The target is a SnoaL-like domain-containing protein.

Target sequence: MDHQKFAQTWVNVWNSHHLEDILSHYADDIEIITPMIAMATGGRESSLKGKEAVREYWRKALDKFPDLHFDLIHSTAGVDSIALFYKSIMDKHAVEVMFFNEDGKISRMYAHYD

Starting nanobody, numbered sequentially along the chain: EVQLVESGGGLVQPGGSLRLSCAASGFTFSVYAMSWVRQAPGKGLEWIGVISIFGDAYYNPSLKSLVTISRDNSKNTLYLQMNSLRAEDTATYYCARLQLGRLPRSPEAFDIWGQGTTVTVSS

Backbone model:
């Protein structure tokens, strides 16, 4: 897998704001673990599991942040995984580590912010 | 500088209503969950509730019927509506910002606090 090509594709699809195109990169059993889930749930949860829960969360996020734009800074490859470093919203930098299943879909993701 | 400033406190009669405001500055208010916390004289901190970035509020069960938390992201302002106030609601009321990725289980989960506004319920 060409991790640099994937990273640019991922950033481009998020910048399109086209939710179903974004979700097409993810497994049905996706689990996302991110501090932003805590902000979205008032600290009740820090992760979401399943494509439907993630779809609803990202629909709300894209509606709330219509100017969302990510700038890719760097990417690195791991074992069946990629780490992306990018400039996120709110003048924050993000690192996301994503793990791929045997179908090449993201099945688990960890996000980190400064 | 990051700042939270509460306002709207004062003297109110039992049964009265009061709305507190919390003005936020120096950070992107819309991406943080926010809480209200109060401290009655001589007592510890009592968590009132938290509001998510999407406007969904969650409350201390013992206070749920008495309070409503709301936010207006366009004004960078958090609100606490209190109704049917009783003498036991006399306290200093604080707004607080939930630290990124934390659960609101203890005061250490909040990284920015206001100075507080005092509500006195007295007949």
């Amino acid at each position: 897998m060409d991790h640099q090509k994937f990273a640019q594709t991922w950033v481009n699809v998020w910048n399109s704001h086209h939710l179903e195109d974004i979700l097409s990169h993810y497994a049905d059993d996706i689990e996302i673990i991110t501090p932003m889930i805590a902000m979205a749930t008032g600290g009740r949860e820090s992760s979401l599991k399943g494509k439907e829960a993630v779809r609803e969360y990202w629909r709300k996020a894209l509606d709330k942040f219509p100017d969302l734009h990510f700038d890719l800074i760097h990417s690195t490859a791991g074992v069946d995984s990629i780490a992306l470093f990018y400039k996120s919203i709110m003048d924050k930098h993000a690192v996301e580590v994503m793990f791929f299943n045997e179908d090449g879909k993201i099945s688990r993701m960890y996000a980190h912010y400064d | 500088e990051v700042q939270l400033v509460e306002s709207g406190g004062g003297l109110v009669q039992p049964g009265g209503s009061l709305r507190l405001s919390c003005a936020a500055s120096g950070f992107t208010f819309s991406v943080y969950a926010m809480s209200w916390v109060r401290q009655a004289p001589g007592k510890g901190l009592e968590w009132i509730g938290v509001i998510s970035i999407f406007g969904d509020a969650y409350y201390n069960p013992s206070l749920k019927s008495l309070v409503t938390i709301s936010r207006d992201n366009s004004k960078n302002t958090l609100y606490l509506q209190m109704n049917s106030l009783r003498a036991e609601d006399t306290a200093t009321y604080y707004c607080a910002r939930l630290q990124l990725g934390r659960l609101p289980r203890s005061p250490e989960a909040f990284d920015i606090w206001g100075q507080g506004t005092t509500v006195t319920v007295s007949s």

The structures and binding outcomes described here are all computed predictions, with no affinity measurements behind them.

## Candidate 1: F54->W

In the starting design, the first parent, F54 of CDR2 lay against target residues A40, Y57, K60, A61 and K64. With tryptophan there, the candidate ranked lower and was set aside. W54 kept most of those neighbours but lost A61. The larger double ring probably could not settle as closely against this helical surface as a phenyl ring.

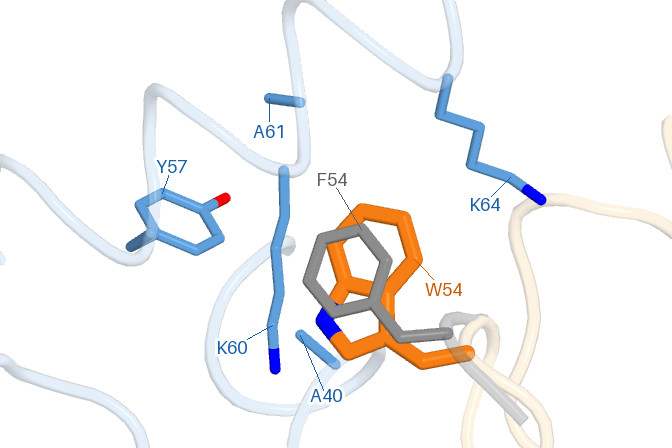
The binder swap F54->W, with the old side chain in gray, the new one in orange, and target residues A40, Y57, K60, A61 and K64 in blue. Dashes in these pictures mark polar contacts in a single prediction; some don't hold up in repeat predictions, and the text doesn't count them.

## Candidate 2: L98->V

L98, in CDR3, rested on the target's M39. Shortening it to valine was a predicted loss, so leucine stayed. V98 still reached M39, and the binder's Y58 added contacts with target T41 and G42. Valine is shorter and branches closer to the backbone, so it may have fitted the methionine less snugly.

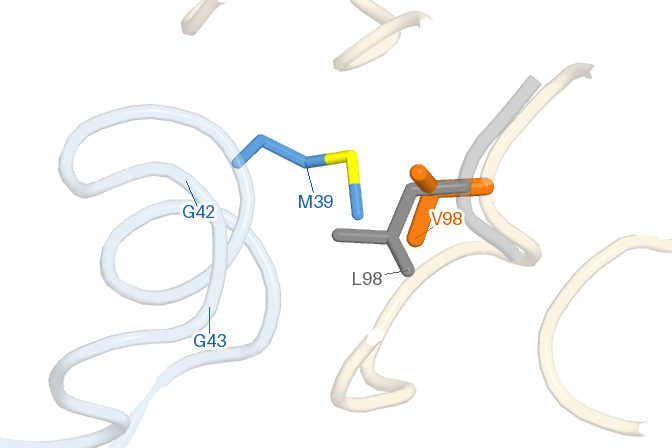
L98->V in the binder, beside target residues M39, G42 and G43.

## Candidate 3: G101->F

G101 of CDR3 only grazed the target's P35, A38 and M39. Giving it a phenyl ring was expected to hurt badly, and the parent stood.

F101 met target P35, M36 and Y113, and a backbone hydrogen bond linked binder S30 to target K64. However, the target's M39 lost its contacts with binder Y32 and A33, along with its backbone hydrogen bond to binder I53. Making room for the ring seems to have disturbed more valuable interactions.

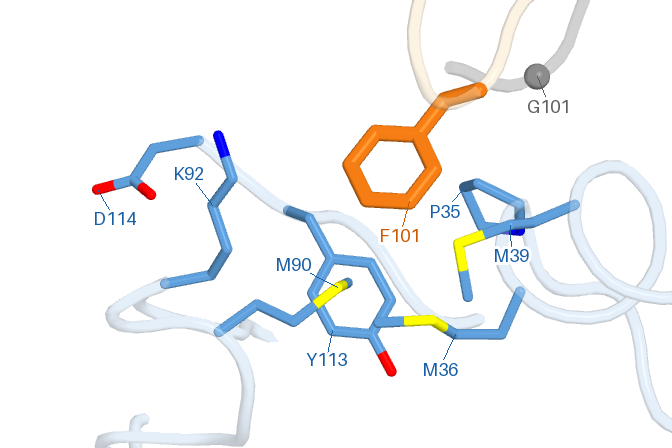
G101->F in the binder, among target residues including P35, M36, M39 and Y113.

## Candidate 4: L100->E

L100 of CDR3 covered a largely nonpolar patch formed by target P35, M39 and Y113. The glutamate variant ranked lower and was dropped. E100 traded that patch for a salt bridge to the target's K92, while binder S30 and I53 picked up target K64, and binder Y58 picked up T41. The charge pair probably could not repay the lost hydrophobic contact and the cost of stripping water from a carboxylate.

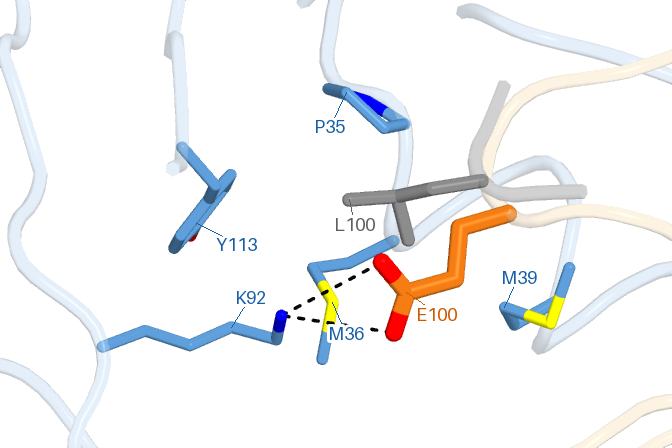
L100->E in the binder, with target residues P35, M36, M39, K92 and Y113.

## Candidate 5: V50->Y

V50 of CDR2 sat against G42 in a target loop. Tyrosine brought a large predicted loss and was not kept. Y50 hardly reached G42, and the target's A40 lost both its backbone hydrogen bond to binder S52 and its contact with binder I53. A glycine lets a partner approach closely, and the bulky ring likely pushed CDR2 out of that close fit.

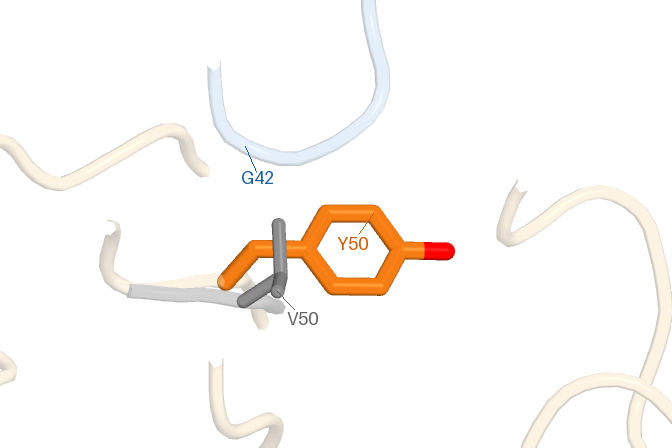
V50->Y in the binder, next to target residue G42.

## Candidate 6: V31->F

V31 of CDR1 touched the target's F65 and M90. With phenylalanine, the candidate ranked higher and became the parent. F31 kept M90 and, in place of F65, reached target M36, K92 and Y113. The ring plausibly covered more nonpolar surface than valine could, and flexible methionines make good neighbours for aromatic side chains.

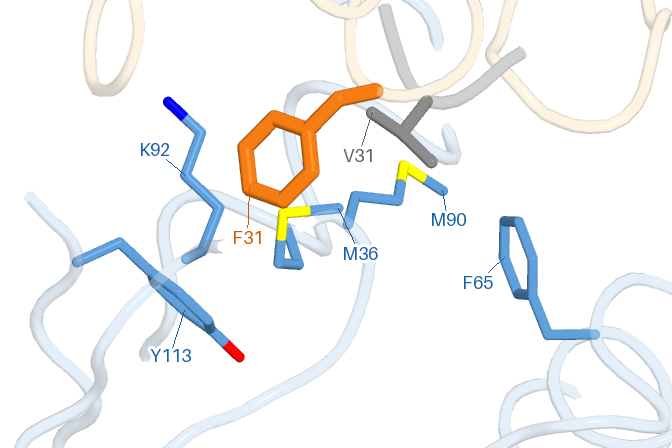
V31->F in the binder, with target residues M36, F65, M90, K92 and Y113.

## Candidate 7: F54->R

Arginine replaced the binder ring that leaned on target A40, Y57, K60, A61 and K64. The candidate ranked far lower, leaving the parent in place. No reliable binding arrangement was predicted, so there were no new contacts to interpret. One reasonable guess is that the swap removed a hydrophobic anchor while bringing positive charge near the target's lysines.

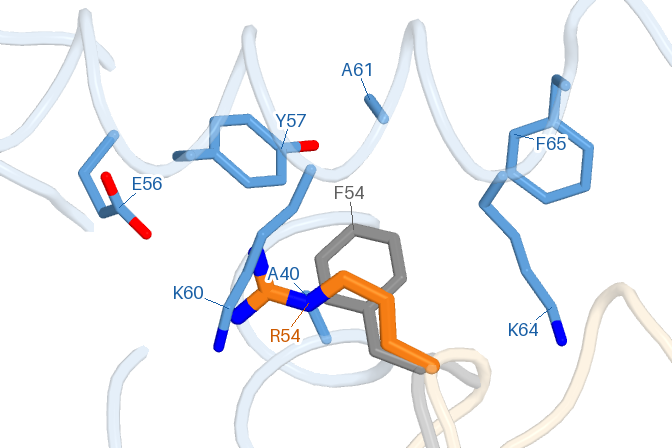
The F54->R variant laid onto the parent's pose, with target residues including A40, Y57, K60, A61 and K64.

## Candidate 8: L100->N

In this parent, L100 contacted the target's P35 and M39. Asparagine was expected to hurt severely and was discarded. N100 held only M39, which in turn lost contact with binder A33 and L98. As with glutamate, a polar group seemed poorly suited to this patch, and here the surrounding fit apparently loosened too.

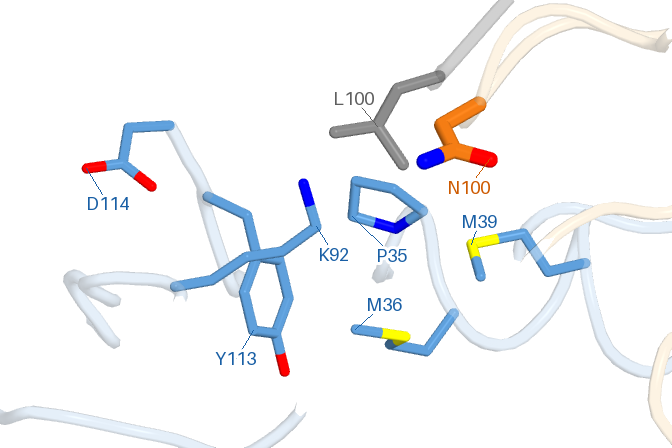
L100->N in the binder, near target residues including P35, M39 and Y113.

## Candidate 9: T28->A

T28 of CDR1 lay against the target's M90. Trimming it to alanine gave a predicted gain, and the swap was carried forward.

A28 still touched M90, now joined by binder Y32. The binder's F31 gained target F65 and I89 while leaving K92, and a salt bridge between binder D56 and target K60 disappeared. The smaller residue may have let CDR1 settle more closely onto the hydrophobic surface around M90.

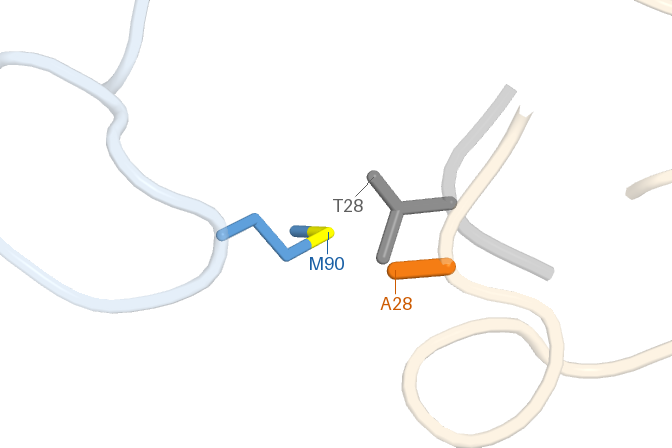
T28->A in the binder, beside target residue M90.

## Candidate 10: F31->V

F31, now touching target F65, I89 and M90, was returned to valine with A28 in place. This was a predicted loss, so phenylalanine remained. V31 kept F65 and M90 but missed I89. Binder Y32 formed a hydrogen bond to target K92 and the D56 salt bridge returned, while binder Y32, I53 and L100 lost target M90, F65 and P35, respectively. Nonpolar coverage again seemed worth more than added polar links.

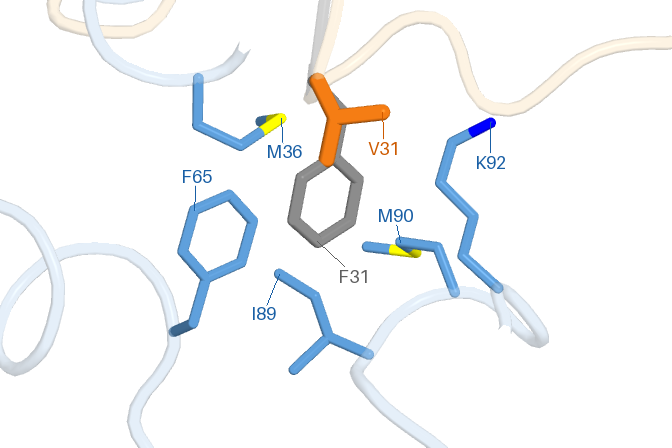
F31->V in the binder, with target residues M36, F65, I89, M90 and K92.

## Candidate 11: R102->F

R102 of CDR3 made only glancing contact with the target's A38. The phenylalanine variant ranked about level with the parent, which was retained. F102 was just as marginal to A38. With so little surface engaged, the choice between a charge and a ring probably mattered little.

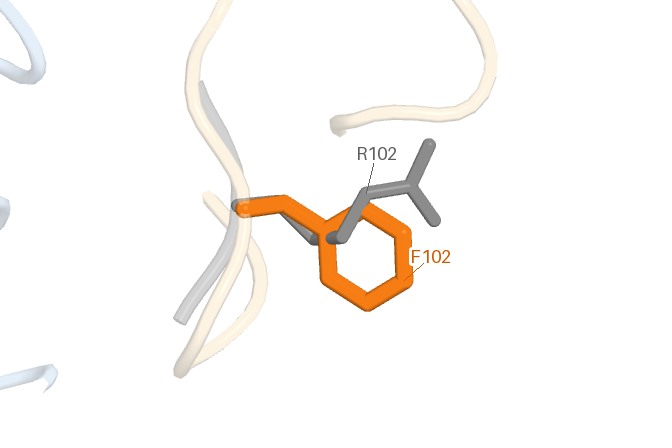
R102->F in the binder, with no target residue close enough to be drawn.

## Candidate 12: P104->L

P104 of CDR3 rested on G43 in the target's loop. Leucine was expected to help, and this candidate became the parent.

L104 kept that contact and added a backbone-to-backbone hydrogen bond with G43. Binder L103 moved from G43 to target E45 and S46, and binder S52 lost target T41. Proline restricts the backbone and lacks an amide hydrogen, so its replacement may have helped through a more comfortable loop shape, the new bond, or both.

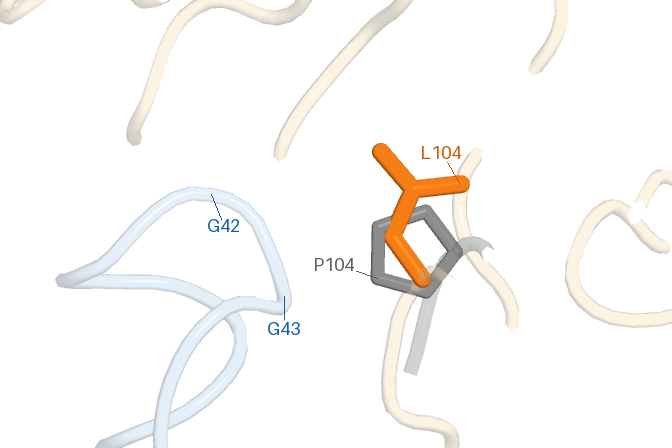
P104->L in the binder, alongside target residues G42 and G43.

## Candidate 13: L104->I

L104, which touched and hydrogen-bonded to the target's G43, was exchanged for its isomer. The ranking was essentially unchanged, and leucine stayed. I104 preserved both interactions, while binder L100 gained target M90 and binder L103 regained G43. This suggested that the backbone at position 104 mattered more than where the side chain branched.

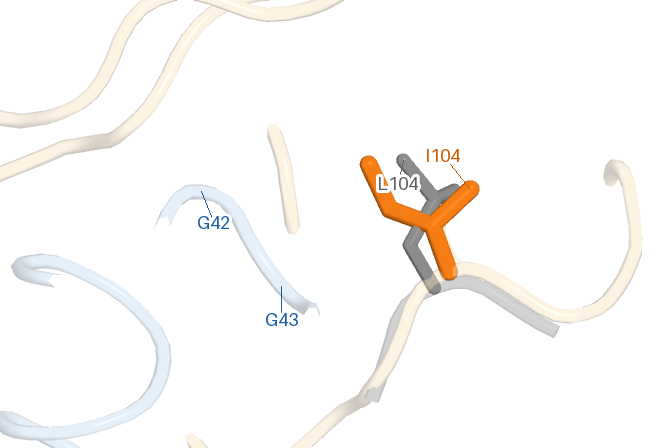
L104->I in the binder, alongside target residues G42 and G43.

## Candidate 14: L98->F

L98, still against the target's M39, was enlarged this time. The candidate ranked lower and was set aside. F98 retained M39 and also reached target G43, so the contacts alone did not explain the loss. Since valine had also fared worse, the space may suit leucine's particular length and shape.

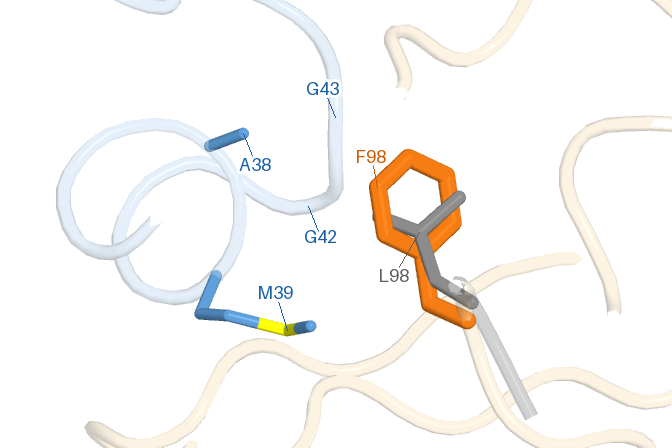
L98->F in the binder, with target residues A38, M39, G42 and G43.

## Candidate 15: A33->V

A33 of CDR1 was another neighbour of the target's M39. Valine was expected to hurt, so alanine was kept. V33 touched M39 and target G42, and binder Y58 and L100 gained target G42 and M90, respectively. Meanwhile, binder Y32 lost M39 and L100 lost target P35. Branching next to the backbone may have nudged these neighbours out of position.

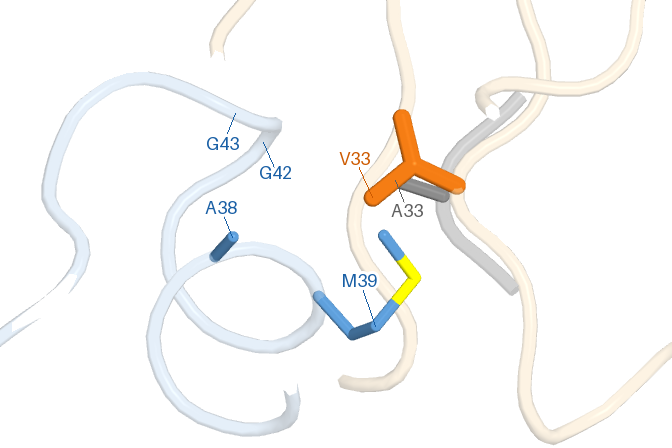
A33->V in the binder, with target residues A38, M39, G42 and G43.

## Candidate 16: L103->F

L103 of CDR3 lay along the target's E45 and S46. Phenylalanine produced neither a clear predicted gain nor a loss, and the parent stood. F103 found no stable contact, and binder L104 lost both its contact and its hydrogen bond with target G43. This edge of the interface apparently contributed little, which cautions against crediting that bond alone for the P104->L gain.

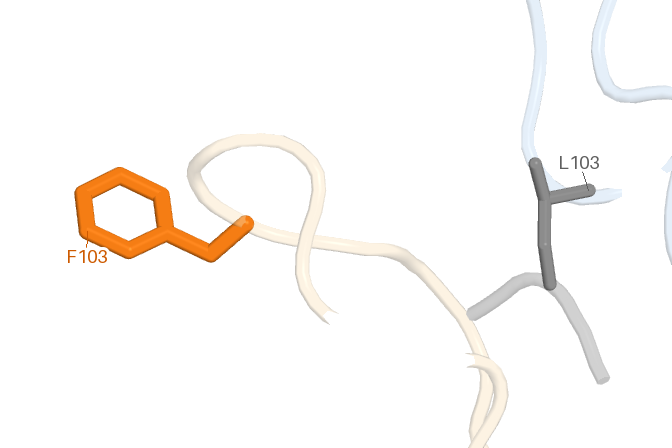
L103->F, with the old binder laid onto the new pose and no target residue near enough to be drawn.

## Candidate 17: A33->L

The binder's A33, beside target M39, was changed to leucine. The candidate ranked about the same as the parent and was not adopted. L33 touched target M39 and G42, binder S52 gained target T41, and binder Y58 shifted from target R44 to T41 and G42. Size alone therefore did not explain valine's loss; leucine, branching farther out, may have turned its bulk aside more easily.

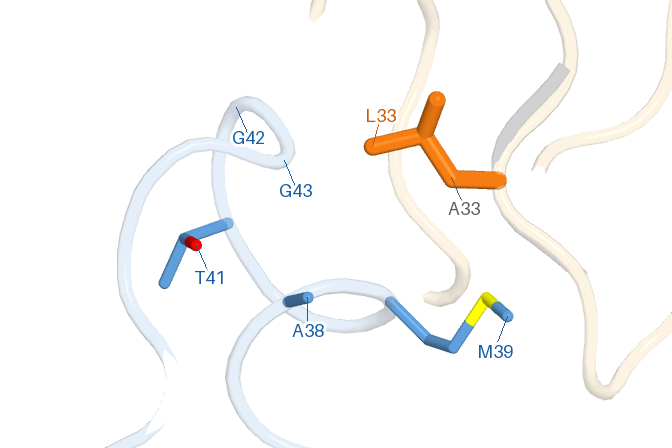
A33->L in the binder, with target residues A38, M39, T41, G42 and G43.

## The final design and what the target favors

The best design was candidate 12, carrying T28->A + V31->F + P104->L. It ranked far higher than the start, and its interface was predicted with confidence.

Final sequence: EVQLVESGGGLVQPGGSLRLSCAASGFAFSFYAMSWVRQAPGKGLEWIGVISIFGDAYYNPSLKSLVTISRDNSKNTLYLQMNSLRAEDTATYYCARLQLGRLLRSPEAFDIWGQGTTVTVSS

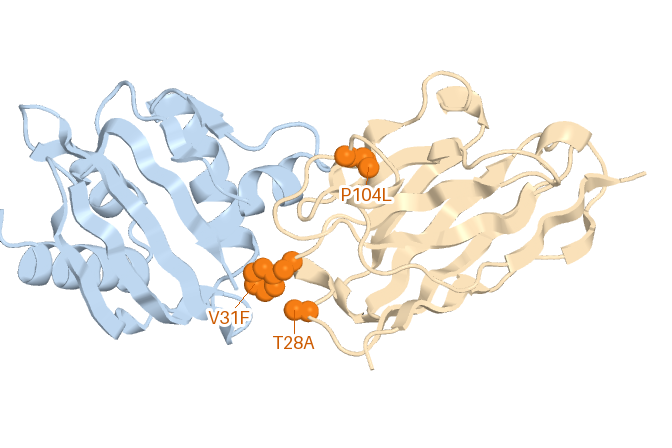
The whole final complex, with the target in pale blue, the binder in pale orange and the side chains that differ from the start as orange spheres.

The predictions favored a close, mostly hydrophobic fit around the target's M39, which was surrounded by binder Y32, A33, I53, L98 and L100 and held by a backbone hydrogen bond with I53. Leucine was preferred at binder positions 98 and 100, and alanine or leucine at 33. Phenylalanine did best at 54, against target A40, Y57, K60, A61 and K64, and at 31, against target F65, I89 and M90, with a small alanine nearby at 28. Along the target's G42 and G43, the predictions favored compact valine at binder position 50 and leucine or isoleucine over proline at 104. Positions 102 and 103 tolerated phenylalanine without benefit.

The binder swaps to avoid, on these predictions, were polar residues at 100, arginine or tryptophan at 54, aromatic bulk at 50, 98 or 101, and valine at 33 or 98. Extra contacts generally did not pay when they came at the expense of the fit around the target's M39 and A40.